# Nanobody mutants against a Natrialbaceae response regulator receiver protein

Target, a response regulator receiver protein from Natrialbaceae: MSDPTYVGDILLIEDNPGDVRLTHEMFTEAGMYGTHYVANDGDDAVDFLHRRGDYGDAPRPNLILLDWYFPNTSGRTVLQAIKRDASLQHIPVVVLTGVLSEFHDLQSEQPGADAYVLKPIEPADLRRIVDEFSLGQELV

Starting nanobody, numbered sequentially along the chain: QVQLQESGGGLVQAGGSLRLSCAASGNIYSFDPMGWYRQAPGKEREFVAAITHDGDTYYADSVKGRFTISRDNAKNTVYLQMNSLKPEDTAVYYCASLMIPYWGQGTQVTVSS

In silico complex, binder last:
């Protein structure tokens, strides 16, 4: 087993509690630790990222996991809000989708996400993301 | 640095077959799903086929039953076997890494009637 890895503050934008729990478990299985924040819709996510309302003390996340579909706000709207904001656009955004056949549409978005993962996200996916975006730091 | 190199394109008569190859270099191949896309002149790029690390496959309806995607992880290579080719299949075919999007340069497939 590799040494545990600290990945910092993670914002998960996800409305399904089961998927939130599973994502949390996958980080643990990957040996990756950090503080997880959950936004259950896109407007809440944008408020978190801009530290509005109850989020005045929210950290700037090191990684954003964005479920593509919400009941109230599309993942496209959230992705564009992040990537078209100069203060946020550097944060890696990983889009999660349940449907592999949609990868064409997802990868055609302008601006696009930094990575795309078929749900459920798994430990191997997390290791790849951490490596690609240089997010990890070994715990002493 | 990730590189994707397509090969195997060319001119073929309708009803014929071609096999495209995509060689990957760097660390792109560890767990990444891979795919093929195509773009005909004046049209948007469209999805053709995808394959996961575990070998699960997905196809666009327009190619289902005629095209087969496969991979050889030991050789870092993805293949697209194209059978029963139609003039409508004429396009530049691109290999792509799907998780972290990297694209090849494309290979031309031309199907004459």
């Amino acid at each position: 087993m590799s040494d545990p890895t600290y990945v910092g503050d993670i914002l998960l934008i996800e409305d399904n509690p089961g998927d939130v729990r599973l994502t949390h478990e996958m980080f643990t299985e990957a040996g990756m630790y950090g503080t997880h924040y959950v936004a259950n819709d896109g407007d809440d996510a944008v408020d978190f990222l801009h530290r509005r309302g109850d989020y005045g003390d929210a950290p700037r996340p090191n990684l954003i996991l964005l479920d593509w579909y919400f009941p109230n706000t599309s993942g496209r709207t959230v992705l564009q809000a992040i990537k078209r904001d100069a203060s946020l656009q550097h944060i890696p955004v990983v889009v999660l989708t349940g449907v592999l056949s949609e990868f064409h549409d997802l990868q055609s978005e302008q601006p696009g996400a930094d990575a795309y993962v078929l749900k459920p996200i798994e430990p191997a996916d997390l290791r790849r993301i951490v490596d690609e975006f240089s997010l990890g730091q070994e715990l002493v | 640095q990730v590189q994707l190199q397509e090969s195997g394109g060319g001119l073929v008569q309708a009803g014929g077959s071609l096999r495209l190859s995509c060689a990957a270099s760097g660390n792109i191949y560890s767990f990444d799903p891979m795919g093929w896309y195509r773009q005909a002149p004046g049209k948007e790029r469209e999805f053709v086929a995808a394959i996961t690390h575990d070998g699960d496959t997905y196809y666009a309806d327009s190619v289902k039953g005629r095209f087969t995607i496969s991979r050889d992880n030991a050789k870092n290579t993805v293949y697209l076997q194209m059978n029963s080719l139609k003039p409508e299949d004429t396009a530049v075919y691109y290999c792509a890494s799907l998780m972290i999007p990297y694209w090849g340069q494309g290979t031309q497939v031309t199907v004459s009637s």

All structures and binding outcomes here were computed, and none was measured.

## A50T

The first mutant carried A50T, and its predicted affinity matched that of the starting design, the initial reference. In CDR2, alanine and threonine both rested against target L100, while binder L98 picked up a contact with target Q107. There seemed to be room for a slightly larger, more polar side chain, but no reward for it. A50 stayed.

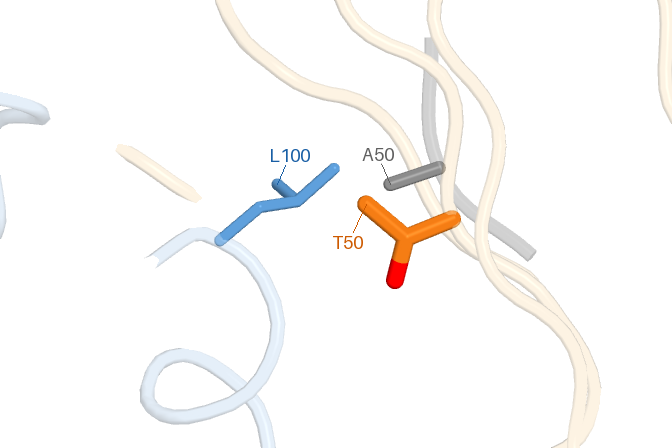
A50T beside target L100, with the old side chain in gray, the new one in orange and the target's residues in blue. Here and below, any dashes link polar atoms that lie close in one sampled model; the discussion ignores those that don't recur across predictions.

## M99L and P101V

In terms of predicted binding, M99L with P101V was a large step backward. In the reference's CDR3, M99 made a backbone-to-backbone hydrogen bond with target Y116 and nestled among target V117, D125, R128 and I129. Binder P101 leaned on that same tyrosine. The mutant could not be placed reliably on the target, so its contacts could not show which change did the damage. Both were dropped.

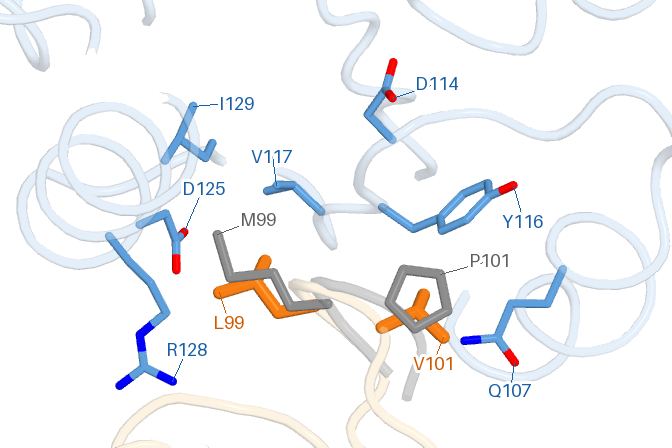
M99L and P101V with target Q107, Y116, V117, R128 and I129.

## Y58D

For this binder, Y58D was predicted to help binding. The CDR2 tyrosine had touched target L100. Aspartate kept that contact and added target S101, and binder L98 gained target Q107. A short, acidic side chain may have suited this partly polar helical surface better than a bulky ring. This mutant became the reference.

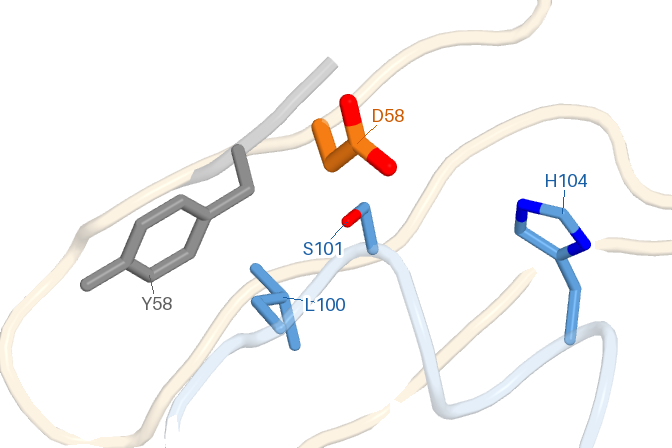
Y58D with target L100, S101 and H104.

## F31D and D58H

Against the reference, F31D with D58H likely lost on binding. In CDR1, F31 had covered target A124, which aspartate only grazed. H58 still reached target L100 and S101 but lacked the negative charge. Either the lost hydrophobic contact or the lost acid could have mattered, and neither change was kept.

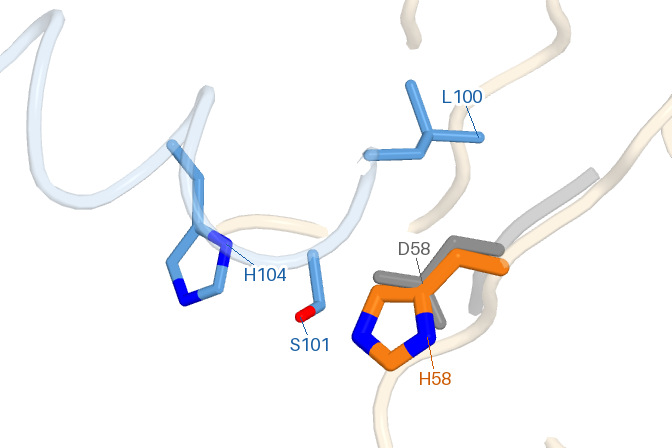
D58H, from the double mutant, with target L100, S101 and H104.

## T57L and I100Y

The model suggested that T57L with I100Y left affinity far lower than before. CDR2 position 57 only brushed target L100, whether as threonine or leucine. In CDR3, binder I100 had lain against target R128 and E132. Tyrosine instead touched target A115, E132 and F133 and hydrogen-bonded to the R128 backbone.

Meanwhile, binder L98 lost its packing with target Q107, and binder P101 lost target Y116. The larger ring may have won its new contacts by displacing the loop, although T57L could also have contributed. The pair was discarded.

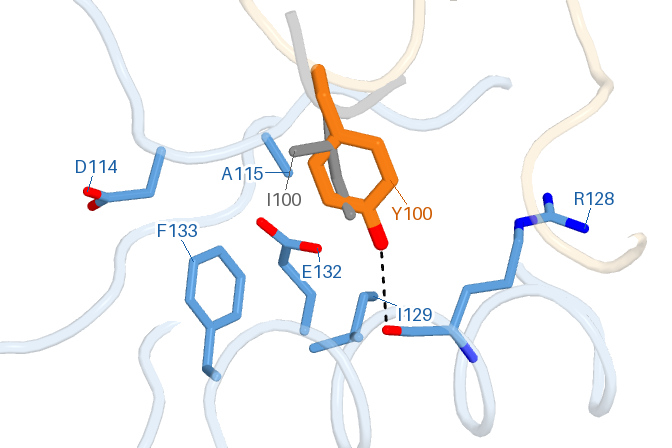
I100Y with target A115, R128, E132 and F133.

## I28T and I100N

For I28T with I100N, the model expected binding to fall sharply. Binder I28 in CDR1 and I100 in CDR3 had both contacted target R128, whose long aliphatic stem can support hydrophobic packing. Both replacements were more polar, which may have weakened that packing, but no trustworthy complex emerged to check this against. The reference stood.

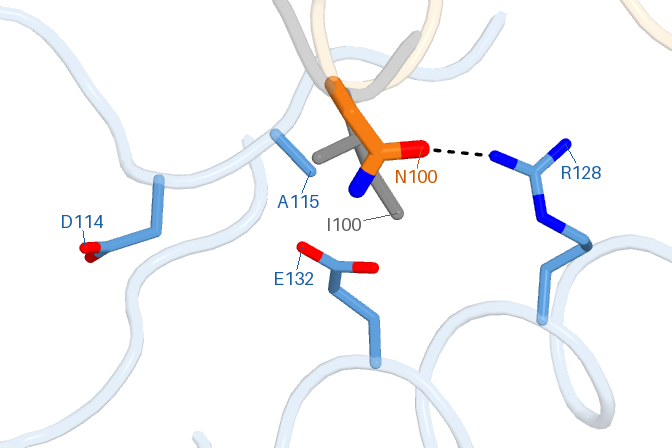
I100N with target A115, R128 and E132.

## P101A

The next mutant carried P101A, and predicted affinity worsened. The CDR3 proline had sat against target Y116, whereas alanine made only a glancing contact with target Q107. Proline both stacks well on aromatic rings and restrains the backbone, and alanine probably gave up those benefits with little in return. Proline was retained.

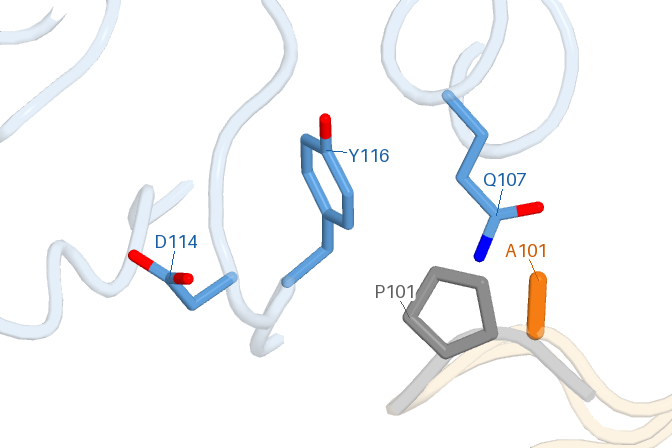
P101A with target Q107, D114 and Y116.

## F31M and I100A

In predicted binding, F31M with I100A was a major setback. Methionine replaced the binder ring that had met target A124, and alanine removed most of the side chain lying along target R128 and E132. The model found no dependable binding position, and the pair was dropped. Every mutant that altered binder I100 had fared very badly, which cast suspicion on that position, though each also carried a second change.

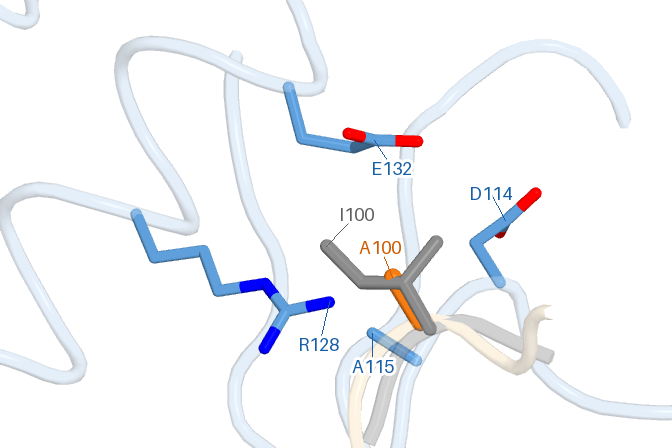
I100A with target A115, R128 and E132.

## L98A

L98A was predicted to hinder binding severely. This CDR3 leucine had fitted against target F103 and Q107, with a backbone hydrogen bond to Q107 as well. With alanine, the model could not settle on a complex. The single change pointed to the leucine side chain as an anchor, probably covering F103 and helping to position the loop. L98 stayed.

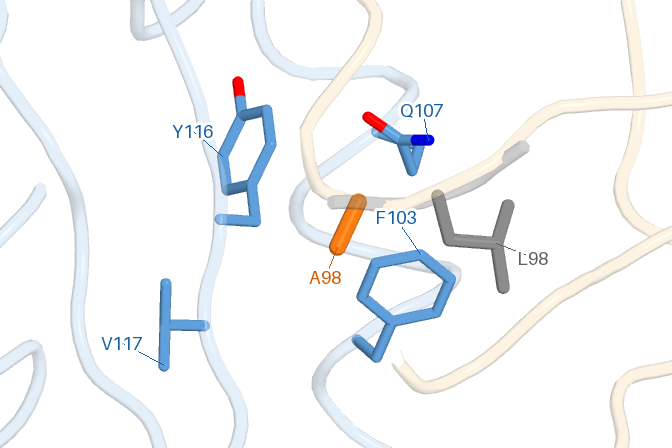
L98A with target F103, Q107, Y116 and V117.

## F31Y and P101S

F31Y with P101S likely tied with the reference on binding. Binder Y31 touched target A124 just as phenylalanine had. The new CDR3 serine gave up proline's contact with target Y116 but hydrogen-bonded to target Q107, something alanine's side chain could not do. That bond may have made up the difference, although F31Y could also have offset a loss. The reference was unchanged.

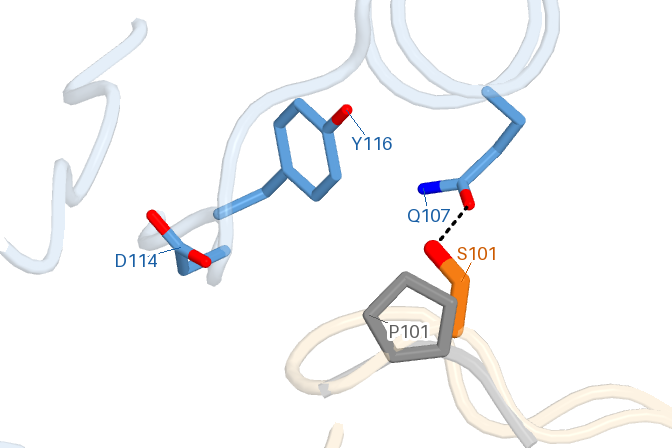
P101S with target Q107, D114 and Y116.

## T57P

The model suggested that T57P lowered affinity. The CDR2 threonine had only skimmed target L100, and proline made no consistent contact. So small a difference hardly explained the result. Proline may instead have distorted the backbone next to binder D58. The change was not kept.

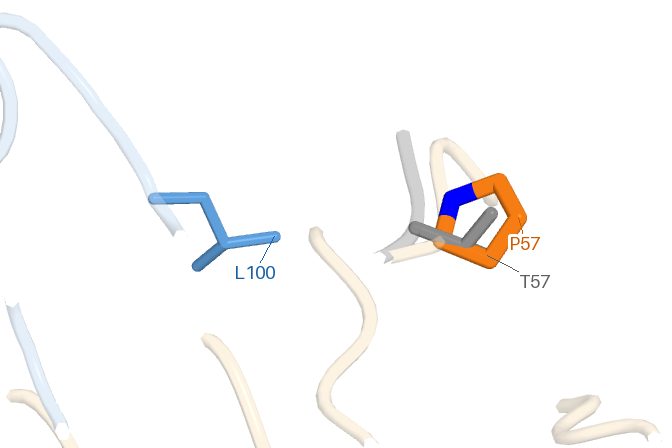
T57P near target L100.

## D58H

For D58H alone, the model expected binding to fall. Binder D58 had touched target L100 and S101, while histidine kept only S101. Packing against target Q107 also shifted from binder L98 to binder P101, suggesting a small rearrangement. This change could therefore account for the earlier loss alongside F31D, without showing that F31D was harmless. Aspartate stayed.

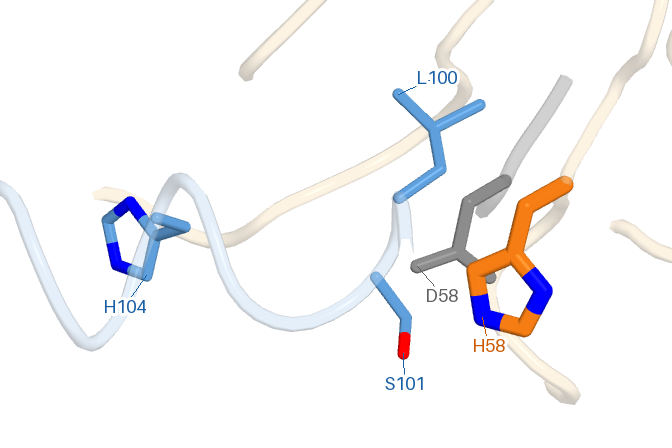
D58H with target L100, S101 and H104.

## D58K

With D58K, predicted affinity worsened greatly. Lysine kept the contact with target L100 but lost target S101, and binder P101 gained target Q107. Aspartate had now outperformed tyrosine, histidine and lysine at this CDR2 position. The site seemed to prefer a short, negative side chain and to tolerate a long, positive one poorly, so D58 remained.

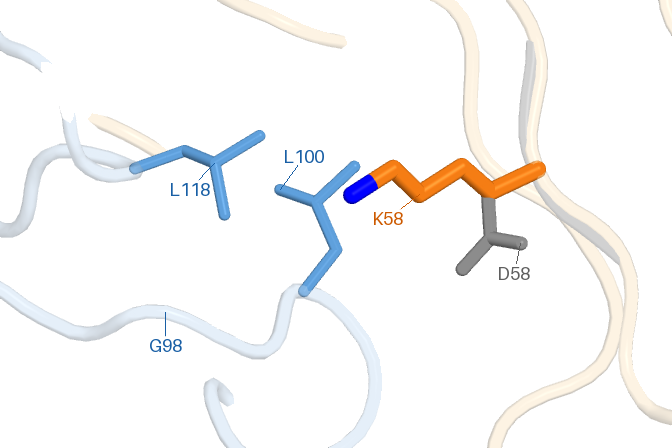
D58K, with the old binder overlaid on the new pose, near target G98, L100 and L118.

## I28W and F31G

In terms of predicted binding, I28W with F31G was an improvement. Binder I28 had touched target R128 and binder F31 had touched target A124, yet neither replacement made a lasting contact. Their CDR1 neighbors took over: N27 formed a backbone hydrogen bond to target R128, while Y29 settled against target A124 and hydrogen-bonded to the backbone of target D125.

The loop had apparently rearranged. Glycine's flexibility may have allowed this, or tryptophan may have favored the new shape, but neither was tested alone. Both were carried into the new reference.

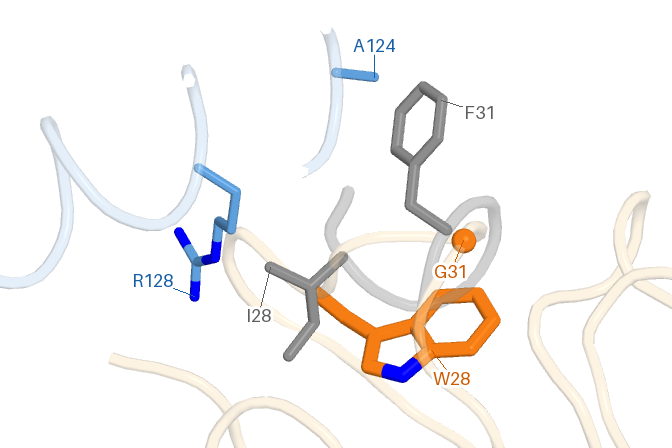
I28W and F31G with target A124 and R128.

## T52R

T52R was predicted to hinder binding. The CDR2 threonine had contacted target L100, and arginine extended to target L118 as well. However, the binder's hold on target H104 loosened. Framework Y37 traded its hydrogen bond to the H104 backbone for simple packing, D58 lost its hydrogen bond to H104, and A50 shifted from H104 to target L100. A long, charged side chain beside two leucines probably cost more than the added contact was worth. T52 stayed.

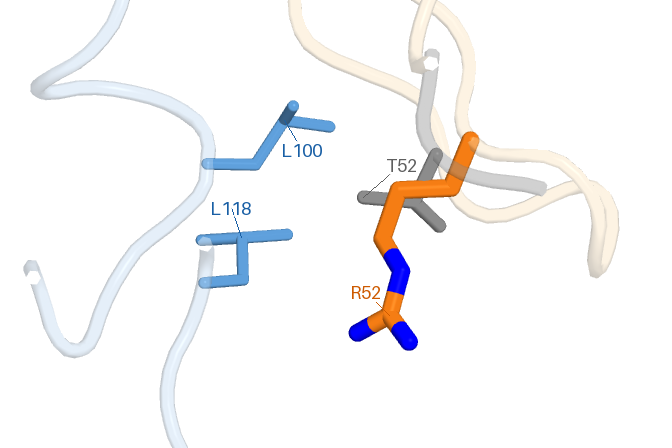
T52R with target L100 and L118.

## Y29S

Against the reference, Y29S likely lost on binding. The CDR1 tyrosine had spread across target A124, D125 and R128 and hydrogen-bonded to D125, including its backbone. Serine only just reached R128. Binder N27 also lost its backbone bond to R128, while binder D32 formed a salt bridge with that arginine, as it had in the starting design. A hydroxyl without the ring's reach and surface was apparently not enough, and Y29 was retained.

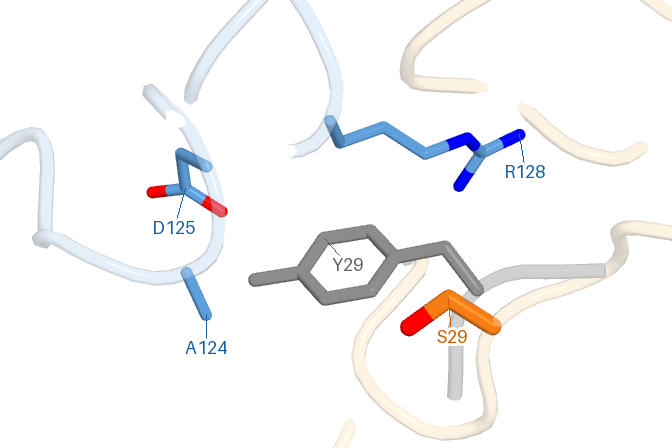
Y29S with target A124, D125 and R128.

## Y29H and M99G

The model suggested that Y29H with M99G left affinity much lower. Of the binder tyrosine's partners, histidine kept only target R128. Glycine preserved the CDR3 backbone bond to target Y116 but lost all of methionine's packing against target Y116, V117, D125, R128 and I129. Again binder N27 released R128 and binder D32 paired with it. Both positions lost contacts, so the blame could not be divided. Neither change was kept.

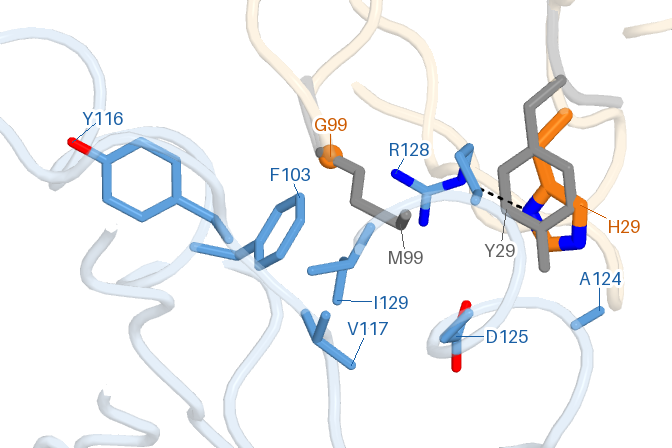
Y29H and M99G with target Y116, V117, A124, D125, R128 and I129.

## M99L

For M99L alone, the model expected binding to fall steeply. Leucine kept the backbone bond to target Y116 and still touched target V117 and D125, but no longer packed against target Y116, R128 or I129. CDR1 suffered too: Y29 lost its hydrogen bonds to target D125 and N27 lost its bond to target R128, although binder D32 regained that salt bridge.

Being hydrophobic was apparently not sufficient here. Methionine's long, flexible, unbranched chain probably fitted between the target's strand and helix in a way that leucine could not. M99 stayed.

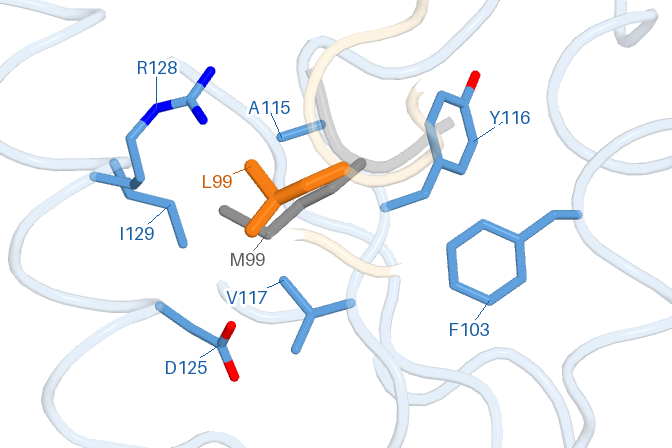
M99L with target Y116, V117, D125, R128 and I129.

## What this target wants from a binder

The best design carried Y58D, I28W and F31G. It was predicted to bind far better than the starting nanobody, with a confidently modelled interface.

Final sequence: QVQLQESGGGLVQAGGSLRLSCAASGNWYSGDPMGWYRQAPGKEREFVAAITHDGDTDYADSVKGRFTISRDNAKNTVYLQMNSLKPEDTAVYYCASLMIPYWGQGTQVTVSS

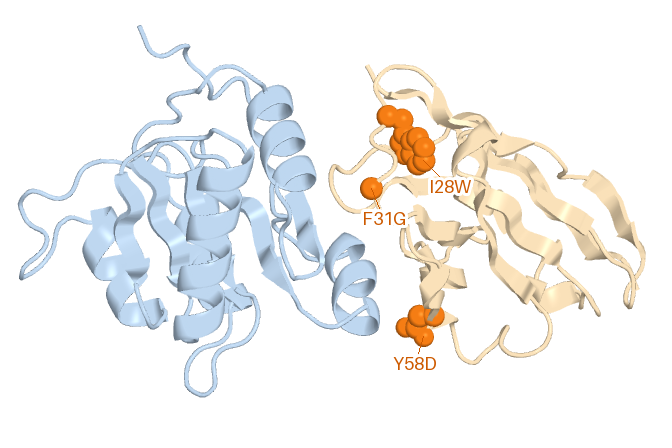
The final complex, with the target in pale blue, the binder in pale orange and the side chains that differ from the start as orange spheres.

The predictions favored a closely fitted CDR3, with leucine at binder 98 against target F103, H104 and Q107, and methionine at 99 bonded to the target Y116 backbone and reaching target I129. Isoleucine looked safest at binder 100, along target R128 and E132, although it was never changed alone. Binder 101 suited proline against target Y116, with serine bonding to target Q107 a possible alternative.

In CDR2, they favored aspartate at binder 58, beside target S101 and hydrogen-bonded to target H104, and threonine over arginine at 52. In CDR1, they favored tyrosine at 29 across target A124, D125 and R128, in the loop arrangement that came with W28 and G31.

The predictions argued against shrinking binder L98 or Y29, branching at 99, proline at 57, and histidine or especially lysine at 58. Extra contacts were a poor guide on their own, since several mutants gained new ones while giving up established ones and were predicted to bind worse.